# Editing a nanobody against ATG12

The target is the ubiquitin-like protein ATG12 from Triparma laevis.

Target sequence: MSEAASSSTPPAPPPNPPDPKVKIYLMPVGSAPILKRSKFKVSASSPWSQLVMFVRKQLALAPDASLHLYLGSAFSPNMDEQVGGLSECFRVGEELQVQYSIQEAWG

Starting nanobody, numbered sequentially along the chain: QVQLVESGGGLVQPGGRLRLSCAASGFTGSFHLHQWYRQSPGTERELVAAIYKINDQTDYGDSVKGRFTISRDNAKTTVYLEMNSLKPEDTATYYCSAEAGNTQYWGRGTQVTVSS

In silico complex, binder last:
């Protein structure tokens, strides 16, 4: 009897990944209201959509109001892009500077 | 399929403390927002507390600031409401709520009664 089958141990689940943070600076454009809090840290794994939904809630926007978040004056990320990857490409110094603007609904 | 279940309600004397819990099941995505609401008979539901997943920022209704604390246990996906210095006007049914995308989910509620 040569040995136990200990060498075929199932791979361990990966450890919980580190939770790196991205510093966000939200900047109003045009008539957009100034947020009560414009700087904060978010998990790098956060999808862009969570930042959009957060800002909508902070601004108390009506469901039909348009909110636009963008980087570098013109780039609107896809909703599924992670903030960490965007930060690597677009950060200014230590912060990801995110512009937001509002297009009010006619009514 | 998605269920939010509140627990921890009960009867307590003025000045007392309670901790409410909200456990989520049946959802494999991510909630971007958890909230507690409350409602007394004959009134509209009012926001008590909110916590955002993206940065753990919290917001509170004016009548509960300084007395109530919302928190989240990341490991268990459970949300709590610590309620201190309870007053008779805090008597209500307390509802857990969570949002994913544009969908808002609600629990069945738990009763909190503050009475001598």
């Amino acid at each position: 009897m040569s040995e136990a089958a200990s060498s075929s141990t199932p791979p361990a689940p990966p450890p919980n990944p580190p939770d790196p943070k991205v510093k966000i600076y939200l900047m109003p454009v045009g008539s957009a209201p100034i947020l009560k809090r414009s700087k904060f840290k978010v998990s790098a794994s956060s999808p862009w959509s969570q930042l959009v939904m957060f800002v909508r809630k902070q601004l108390a926007l009506a469901p039909d109001a348009s909110l636009h978040l963008y980087l570098g004056s013109a780039f609107s990320p896809n909703m599924d892009e992670q903030v960490g990857g965007l930060s690597e490409c677009f950060r200014v110094g230590e912060e990801l500077q995110v512009q937001y603007s509002i297009q009010e609904a006619w009514g | 399929q998605v269920q939010l279940v509140e627990s921890g309600g009960g009867l307590v004397q003025p000045g007392g403390r309670l901790r409410l819990s909200c456990a989520a099941s049946g959802f494999t995505g991510s909630f971007h927002l958890h909230q507690w609401y409350r409602q007394s008979p004959g009134t509209e539901r009012e926001l008590v507390a909110a916590i955002y997943k993206i940065n753990d920022q919290t917001d509170y209704g004016d009548s509960v600031k300084g007395r109530f604390t919302i928190s989240r246990d990341n490991a268990k996906t459970t949300v709590y409401l610590e309620m201190n210095s309870l007053k008779p006007e805090d008597t209500a049914t307390y509802y857990c709520s969570a949002e994913a995308g544009n969908t808002q989910y609600w629990g069945r509620g738990t009763q909190v009664t503050v009475s001598s």

Every structure and outcome here comes from computer prediction, not from an assay.

## Trial 1

Is the nanobody better, worse or the same with histidine 32 to phenylalanine and lysine 53 to glutamate? Far worse, by prediction. His32 in CDR1 rests against the target's Met53, while Lys53 in CDR2 only grazes the target's Gln50. The variant has no reliable placement on the target, so neither the new ring nor the reversed charge can be singled out. The starting sequence remains the working design.

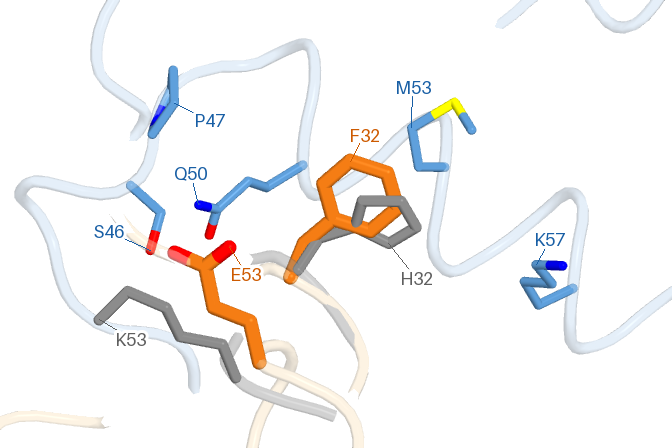
Histidine 32 to phenylalanine and lysine 53 to glutamate near the target's Gln50, Met53 and Lys57, with old side chains gray, new ones orange and target residues blue. Throughout, dashed lines are the polar contacts of just the one model drawn; some don't hold up in repeat predictions, and the text doesn't count them.

## Trial 2

Would histidine 32 to phenylalanine with glutamate 99 to aspartate mature affinity? Yes, predicted affinity improves, and both edits enter the working design. Phe32 keeps the contact with the target's Met53 and also reaches its Lys57. In CDR3, the shorter Asp99 gives up the salt bridge Glu99 made to that lysine, and the binder's Ile54 loses touch with the target's Ser46.

A nonpolar ring may suit methionine better than histidine does, though the edits are not separated. Since Phe32 is tolerated here, Glu53 becomes the likelier problem in trial 1.

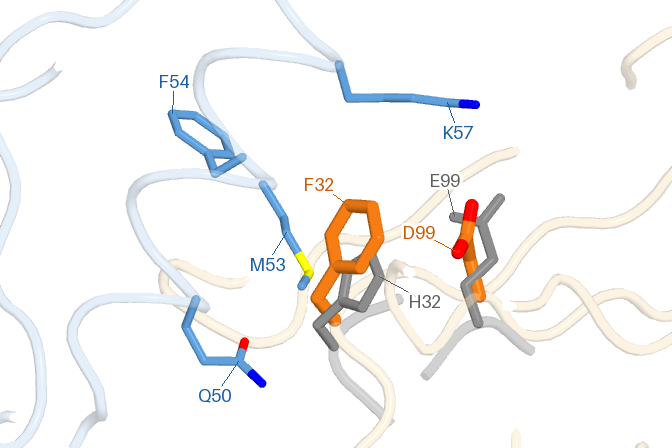
Histidine 32 to phenylalanine and glutamate 99 to aspartate, with the target's Met53, Phe54 and Lys57.

## Trial 3

What do aspartate 99 to arginine and alanine 100 to serine mean for target engagement? Probably much weaker engagement, so neither is kept. In CDR3, Asp99 lies at the edge of the target's Lys57 and Ala100 brushes its Met53. The variant cannot be placed with confidence, perhaps because arginine brings a positive charge close to the lysine.

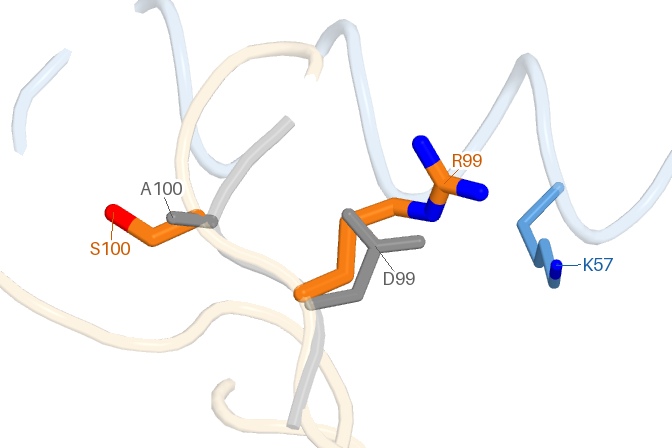
Aspartate 99 to arginine and alanine 100 to serine, with the target's Lys57.

## Trial 4

Do serine 30 to leucine and aspartate 59 to asparagine reduce binding? Yes, predicted binding falls sharply, and both are dropped. Ser30 in CDR1 only skims the target's Gln50, as Asp59 in CDR2 does its Gln58. Such light contacts do not explain why the variant lacks a dependable binding position.

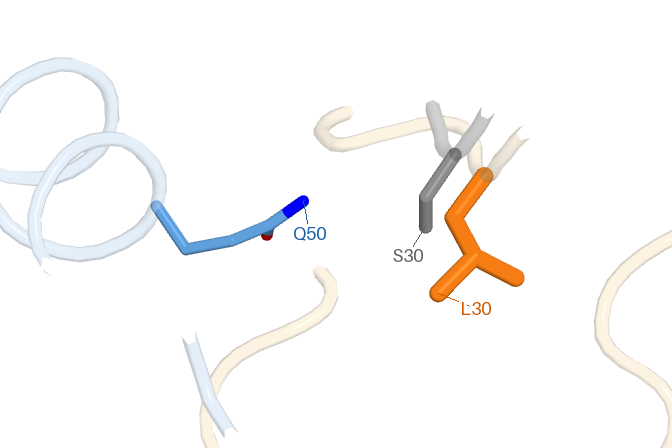
Serine 30 to leucine beside the target's Gln50.

## Trial 5

Is binding gained or reduced with glutamine 57 to glycine and aspartate 99 to tyrosine? Greatly reduced in the model, so the working design stands. The binder's Gln57, in CDR2, leans on the target's Phe54 and hydrogen-bonds to its Gln58. Glycine has no side chain for either job, and tyrosine removes the negative charge near the target's Lys57. Either loss could explain why no clear complex emerges.

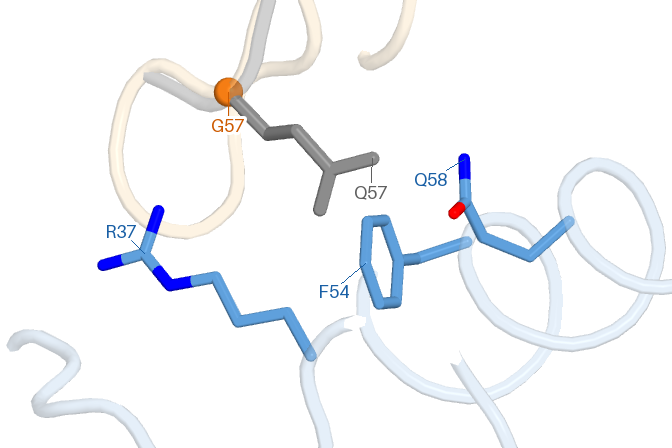
Glutamine 57 to glycine, with the target's Arg37, Phe54 and Gln58.

## Trial 6

Do leucine 33 to phenylalanine and aspartate 59 to serine improve or worsen binding? They are predicted to worsen it greatly and are set aside. Leu33 in CDR1 lies against the target's Lys57, while Asp59 hardly meets its Gln58. The variant's placement is uncertain. A rigid ring may crowd the lysine, but this is also another failure involving Asp59.

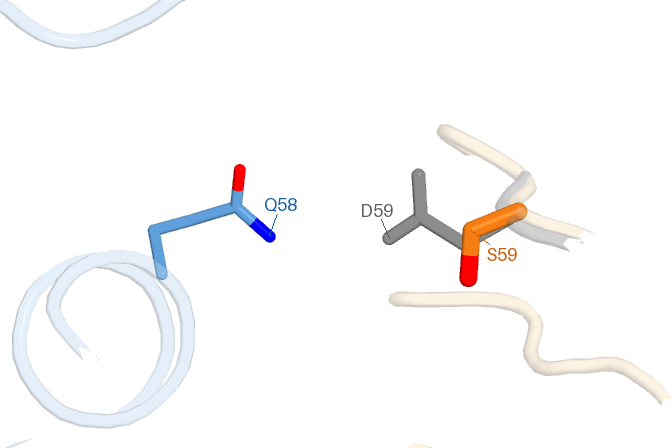
Aspartate 59 to serine beside the target's Gln58.

## Trial 7

Is a variant with serine 30 to aspartate and tyrosine 52 to methionine better, worse or the same? Far worse in the prediction, and it is discarded. Ser30 is peripheral, but Tyr52 in CDR2 sits against the target's Phe54 and Lys57 and hydrogen-bonds to its Gln58. Methionine has neither ring nor hydroxyl, which plausibly explains why the variant finds no convincing fit.

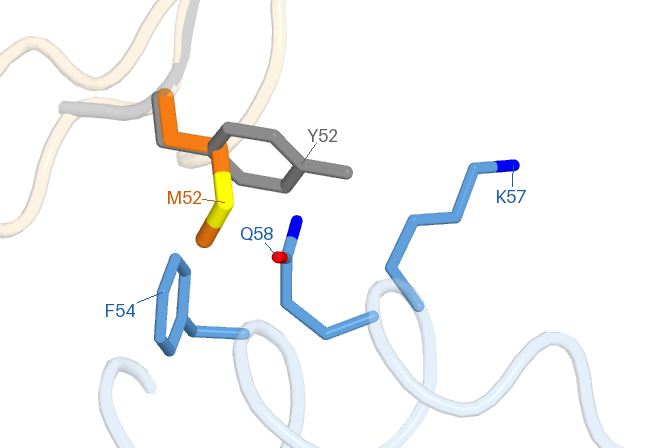
Tyrosine 52 to methionine, with the target's Phe54, Lys57 and Gln58.

## Trial 8

Would phenylalanine 32 to methionine with asparagine 55 to isoleucine count as affinity maturation? No, predicted affinity erodes badly, and neither edit stays. Phe32 covers the target's Met53 and Lys57, and Asn55 in CDR2 nestles against its Phe40 and Phe54. Isoleucine might seem a natural partner for those rings, yet the modelled complex is unreliable. Asparagine may help shape the loop, although Met32 could also be responsible.

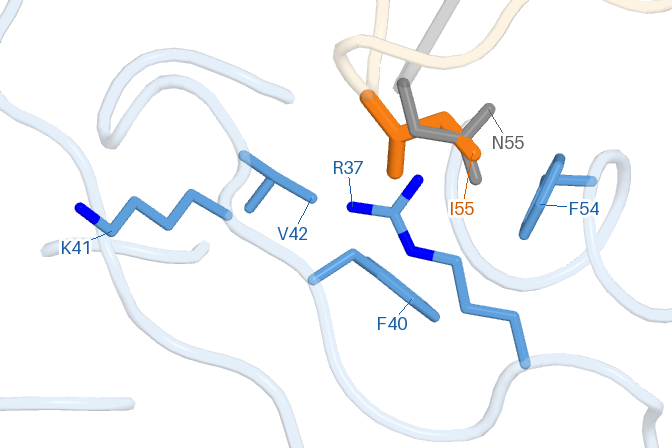
Asparagine 55 to isoleucine, with the target's Phe40, Val42 and Phe54.

## Trial 9

How should phenylalanine 31 to tyrosine and asparagine 55 to serine affect engagement? Engagement is probably much weaker, so both are left behind. Phe31 in CDR1 has only a glancing contact with the target's Gln50, whereas Asn55 meets its Phe40 and Phe54. With no trustworthy structure to inspect, the loss of Asn55, shared with trial 8, is a tentative explanation.

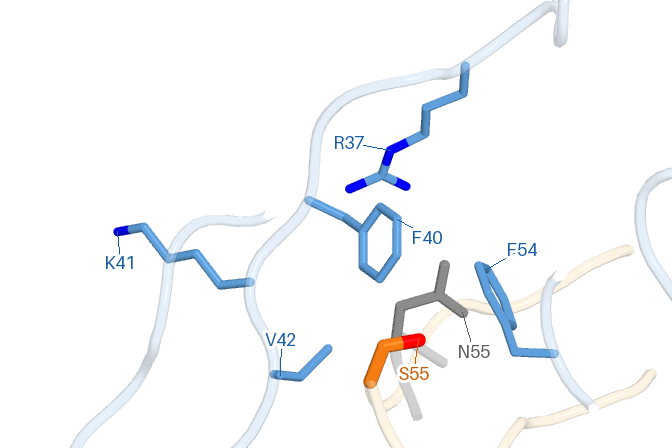
Asparagine 55 to serine, with the target's Phe40, Val42 and Phe54.

## Trial 10

Do phenylalanine 32 to tryptophan and leucine 33 to phenylalanine reduce binding? Yes, the predicted loss is large, and the working design is unchanged. Both original residues contact the target's Lys57, and Phe32 also meets its Met53. Enlarging these neighbors together may overfill the space against the target's helix, and the variant has no settled position.

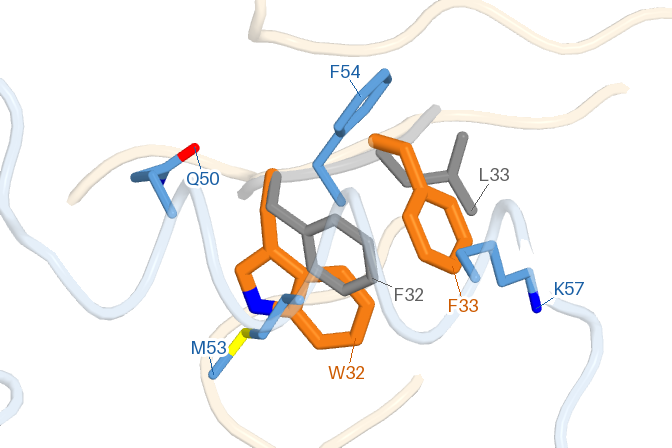
Phenylalanine 32 to tryptophan and leucine 33 to phenylalanine, with the target's Met53 and Lys57.

## Trial 11

Is binding gained or reduced with serine 30 to glutamine and isoleucine 54 to aspartate? Sharply reduced, by prediction, so neither carries forward. Ser30 sits at the rim, but Ile54 in CDR2 tucks among the target's Val42, Gln50, Leu51 and Phe54. Burying a charge in this largely hydrophobic pocket would be costly, a likely reason that no credible complex forms in the model.

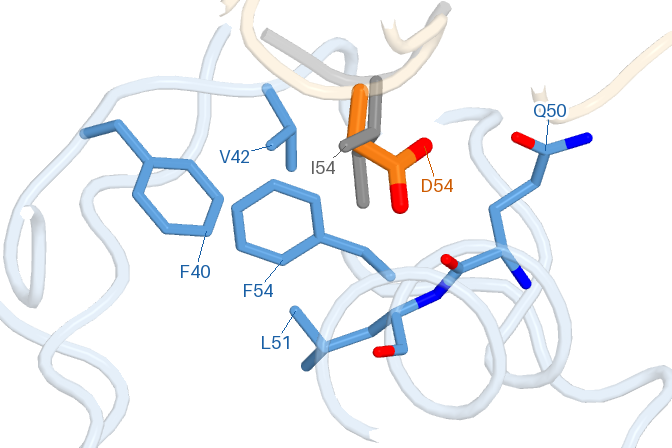
Isoleucine 54 to aspartate among the target's Val42, Gln50, Leu51 and Phe54.

## Trial 12

Do serine 30 to proline and tyrosine 52 to leucine improve or worsen binding? They worsen predicted binding greatly and are not kept. Leucine cannot reproduce Tyr52's ring against the target's Phe54 and Lys57, or its hydrogen bond to Gln58. Proline may also distort CDR1 near the target's Gln50. The variant's position is too uncertain to tell these effects apart.

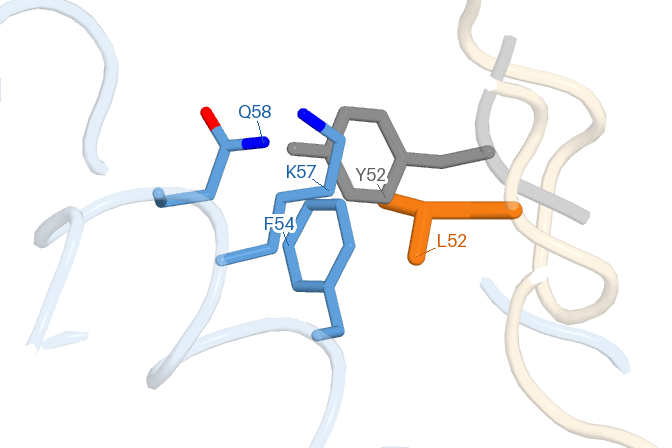
Tyrosine 52 to leucine, with the target's Phe54, Lys57 and Gln58.

## Trial 13

Is the design better, worse or the same with tyrosine 52 to phenylalanine and isoleucine 54 to phenylalanine? Far worse, the prediction says, and both edits are dropped. The binder's Phe52 still meets the target's Phe54, Lys57 and Gln58, but loses the hydrogen bond. The new ring at binder position 54 keeps isoleucine's contacts and adds the target's Phe40 and Ser46. The binder's Gln57 also reaches the target's Arg37, and Asp99 forms a salt bridge with its Lys57.

More contact evidently need not mean a better design. The missing hydroxyl or an overfilled pocket may outweigh the additions.

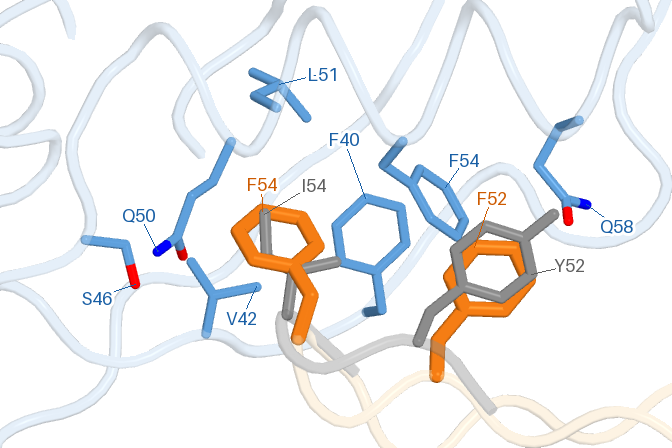
Tyrosine 52 and isoleucine 54 each changed to phenylalanine, with the target's Phe40, Val42, Leu51, Phe54 and Gln58.

## Trial 14

Would serine 30 to leucine with phenylalanine 32 to serine mature affinity? No, expected affinity drops steeply, and the pair is rejected. Ser30 is only just in reach of the target's Gln50, while Phe32 offers a nonpolar surface to its Met53 and Lys57. A small, polar serine would lose that surface. The variant has no believable fit, though, and Leu30 also featured in the loss in trial 4.

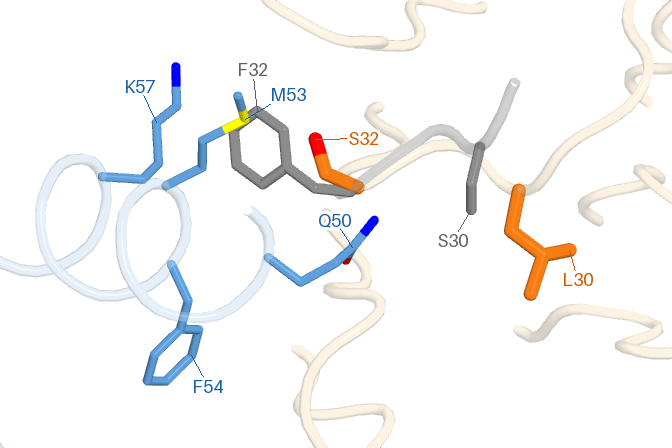
Serine 30 to leucine and phenylalanine 32 to serine, with the target's Gln50, Met53 and Lys57.

## Trial 15

What follows for engagement from isoleucine 54 to leucine and glycine 101 to threonine? Probably no real change, so the working design stays. Leu54 retains isoleucine's pocket contacts and adds the target's Phe40. Thr101 in CDR3, like the glycine, only brushes the target's Met53. The binder's Lys53 now meets the target's Gln50, and Asp99 forms a salt bridge with its Lys57. The pocket seems to accept either aliphatic shape, but the added contacts bring no net predicted gain.

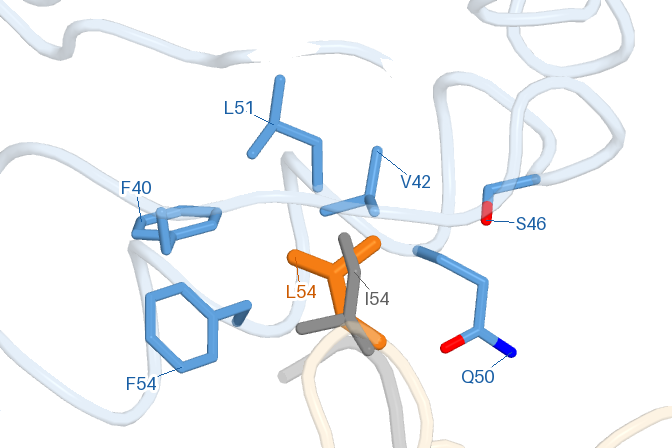
Isoleucine 54 to leucine among the target's Phe40, Val42, Leu51 and Phe54.

## Trial 16

Do phenylalanine 32 to valine and isoleucine 54 to leucine reduce binding? No, predicted binding increases, and both join the working design. Val32 keeps the contact with the target's Met53 but gives up Lys57, while Leu54 again extends its pocket contacts to the target's Phe40. The backbone of the binder's Phe31 gains a hydrogen bond to the target's Gln50, and Asp99 makes the salt bridge to its Lys57.

Compact valine may let CDR1 settle more closely. Trial 15 hints that Leu54 alone is not enough, although Thr101 could have masked a benefit there.

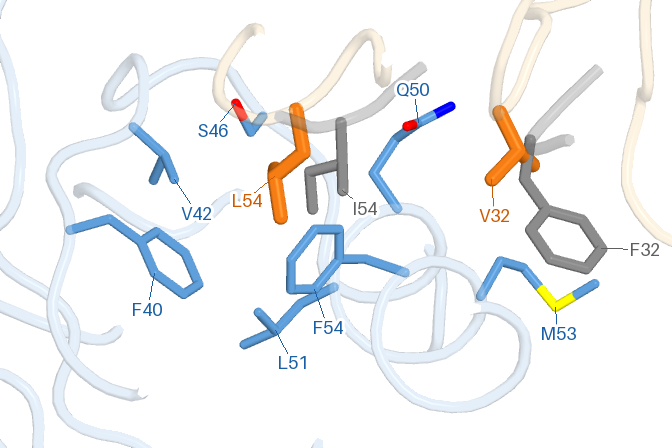
Phenylalanine 32 to valine and isoleucine 54 to leucine, with the target's Phe40, Val42, Gln50, Met53 and Phe54.

## Trial 17

Is binding gained or reduced with leucine 54 to isoleucine and asparagine 55 to aspartate? Heavily reduced in the model, so neither is adopted. Leu54 fills the hydrophobic pocket and Asn55 adjoins the target's Phe40 and Phe54, but the variant cannot be positioned reliably. Isoleucine served in earlier designs, so suspicion falls on Asp55. Every replacement of this asparagine accompanies a large loss, suggesting that its particular shape and neutral amide matter.

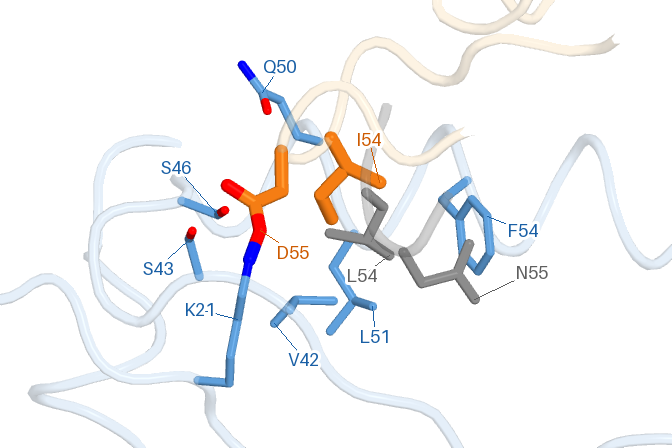
Leucine 54 to isoleucine and asparagine 55 to aspartate, with the target's Val42, Gln50, Leu51 and Phe54.

## What this target wants

The best design comes from trial 16 and carries histidine 32 to valine, isoleucine 54 to leucine and glutamate 99 to aspartate. Its predicted binding is far better than the start's, with moderate confidence in the modelled interface.

Final sequence: QVQLVESGGGLVQPGGRLRLSCAASGFTGSFVLHQWYRQSPGTERELVAAIYKLNDQTDYGDSVKGRFTISRDNAKTTVYLEMNSLKPEDTATYYCSADAGNTQYWGRGTQVTVSS

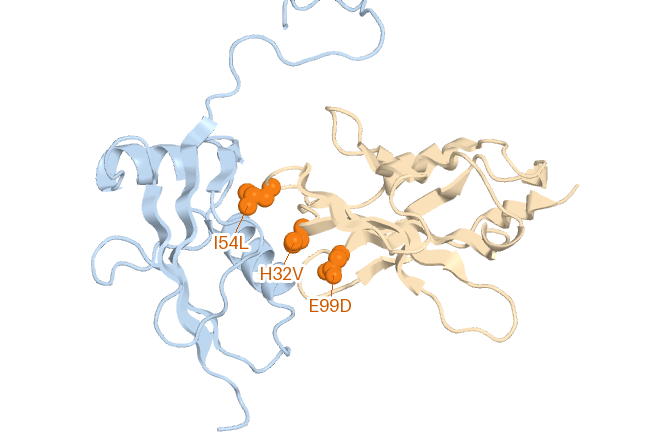
The final complex, with the target pale blue, the binder pale orange and side chains that differ from the start as orange spheres.

The predictions favor a binder that grips the target's helical stretch from Gln50 to Gln58 and the neighboring strand residues Phe40 and Val42. CDR2 carries much of this interface. Binder position 54 suits leucine or isoleucine in the hydrophobic pocket, Tyr52 supplies a ring and a hydrogen bond, Asn55 sits against the target's phenylalanines, and Gln57 also hydrogen-bonds to the target's Gln58.

In CDR1, the favored arrangement has a nonpolar residue at position 32 against the target's Met53, with valine in the best design, and Leu33 against its Lys57. An acidic residue at binder position 99 complements that lysine, though the salt bridge alone does not guarantee a gain.

The predictions argue against a charge or a large ring at binder position 54, extra bulk at 32 and 33, a positive charge at 99, and replacing Tyr52 or Asn55. Even the peripheral Ser30 and Asp59 are never replaced without a loss. Because every trial pairs two edits, these cautions remain inferences about the individual positions.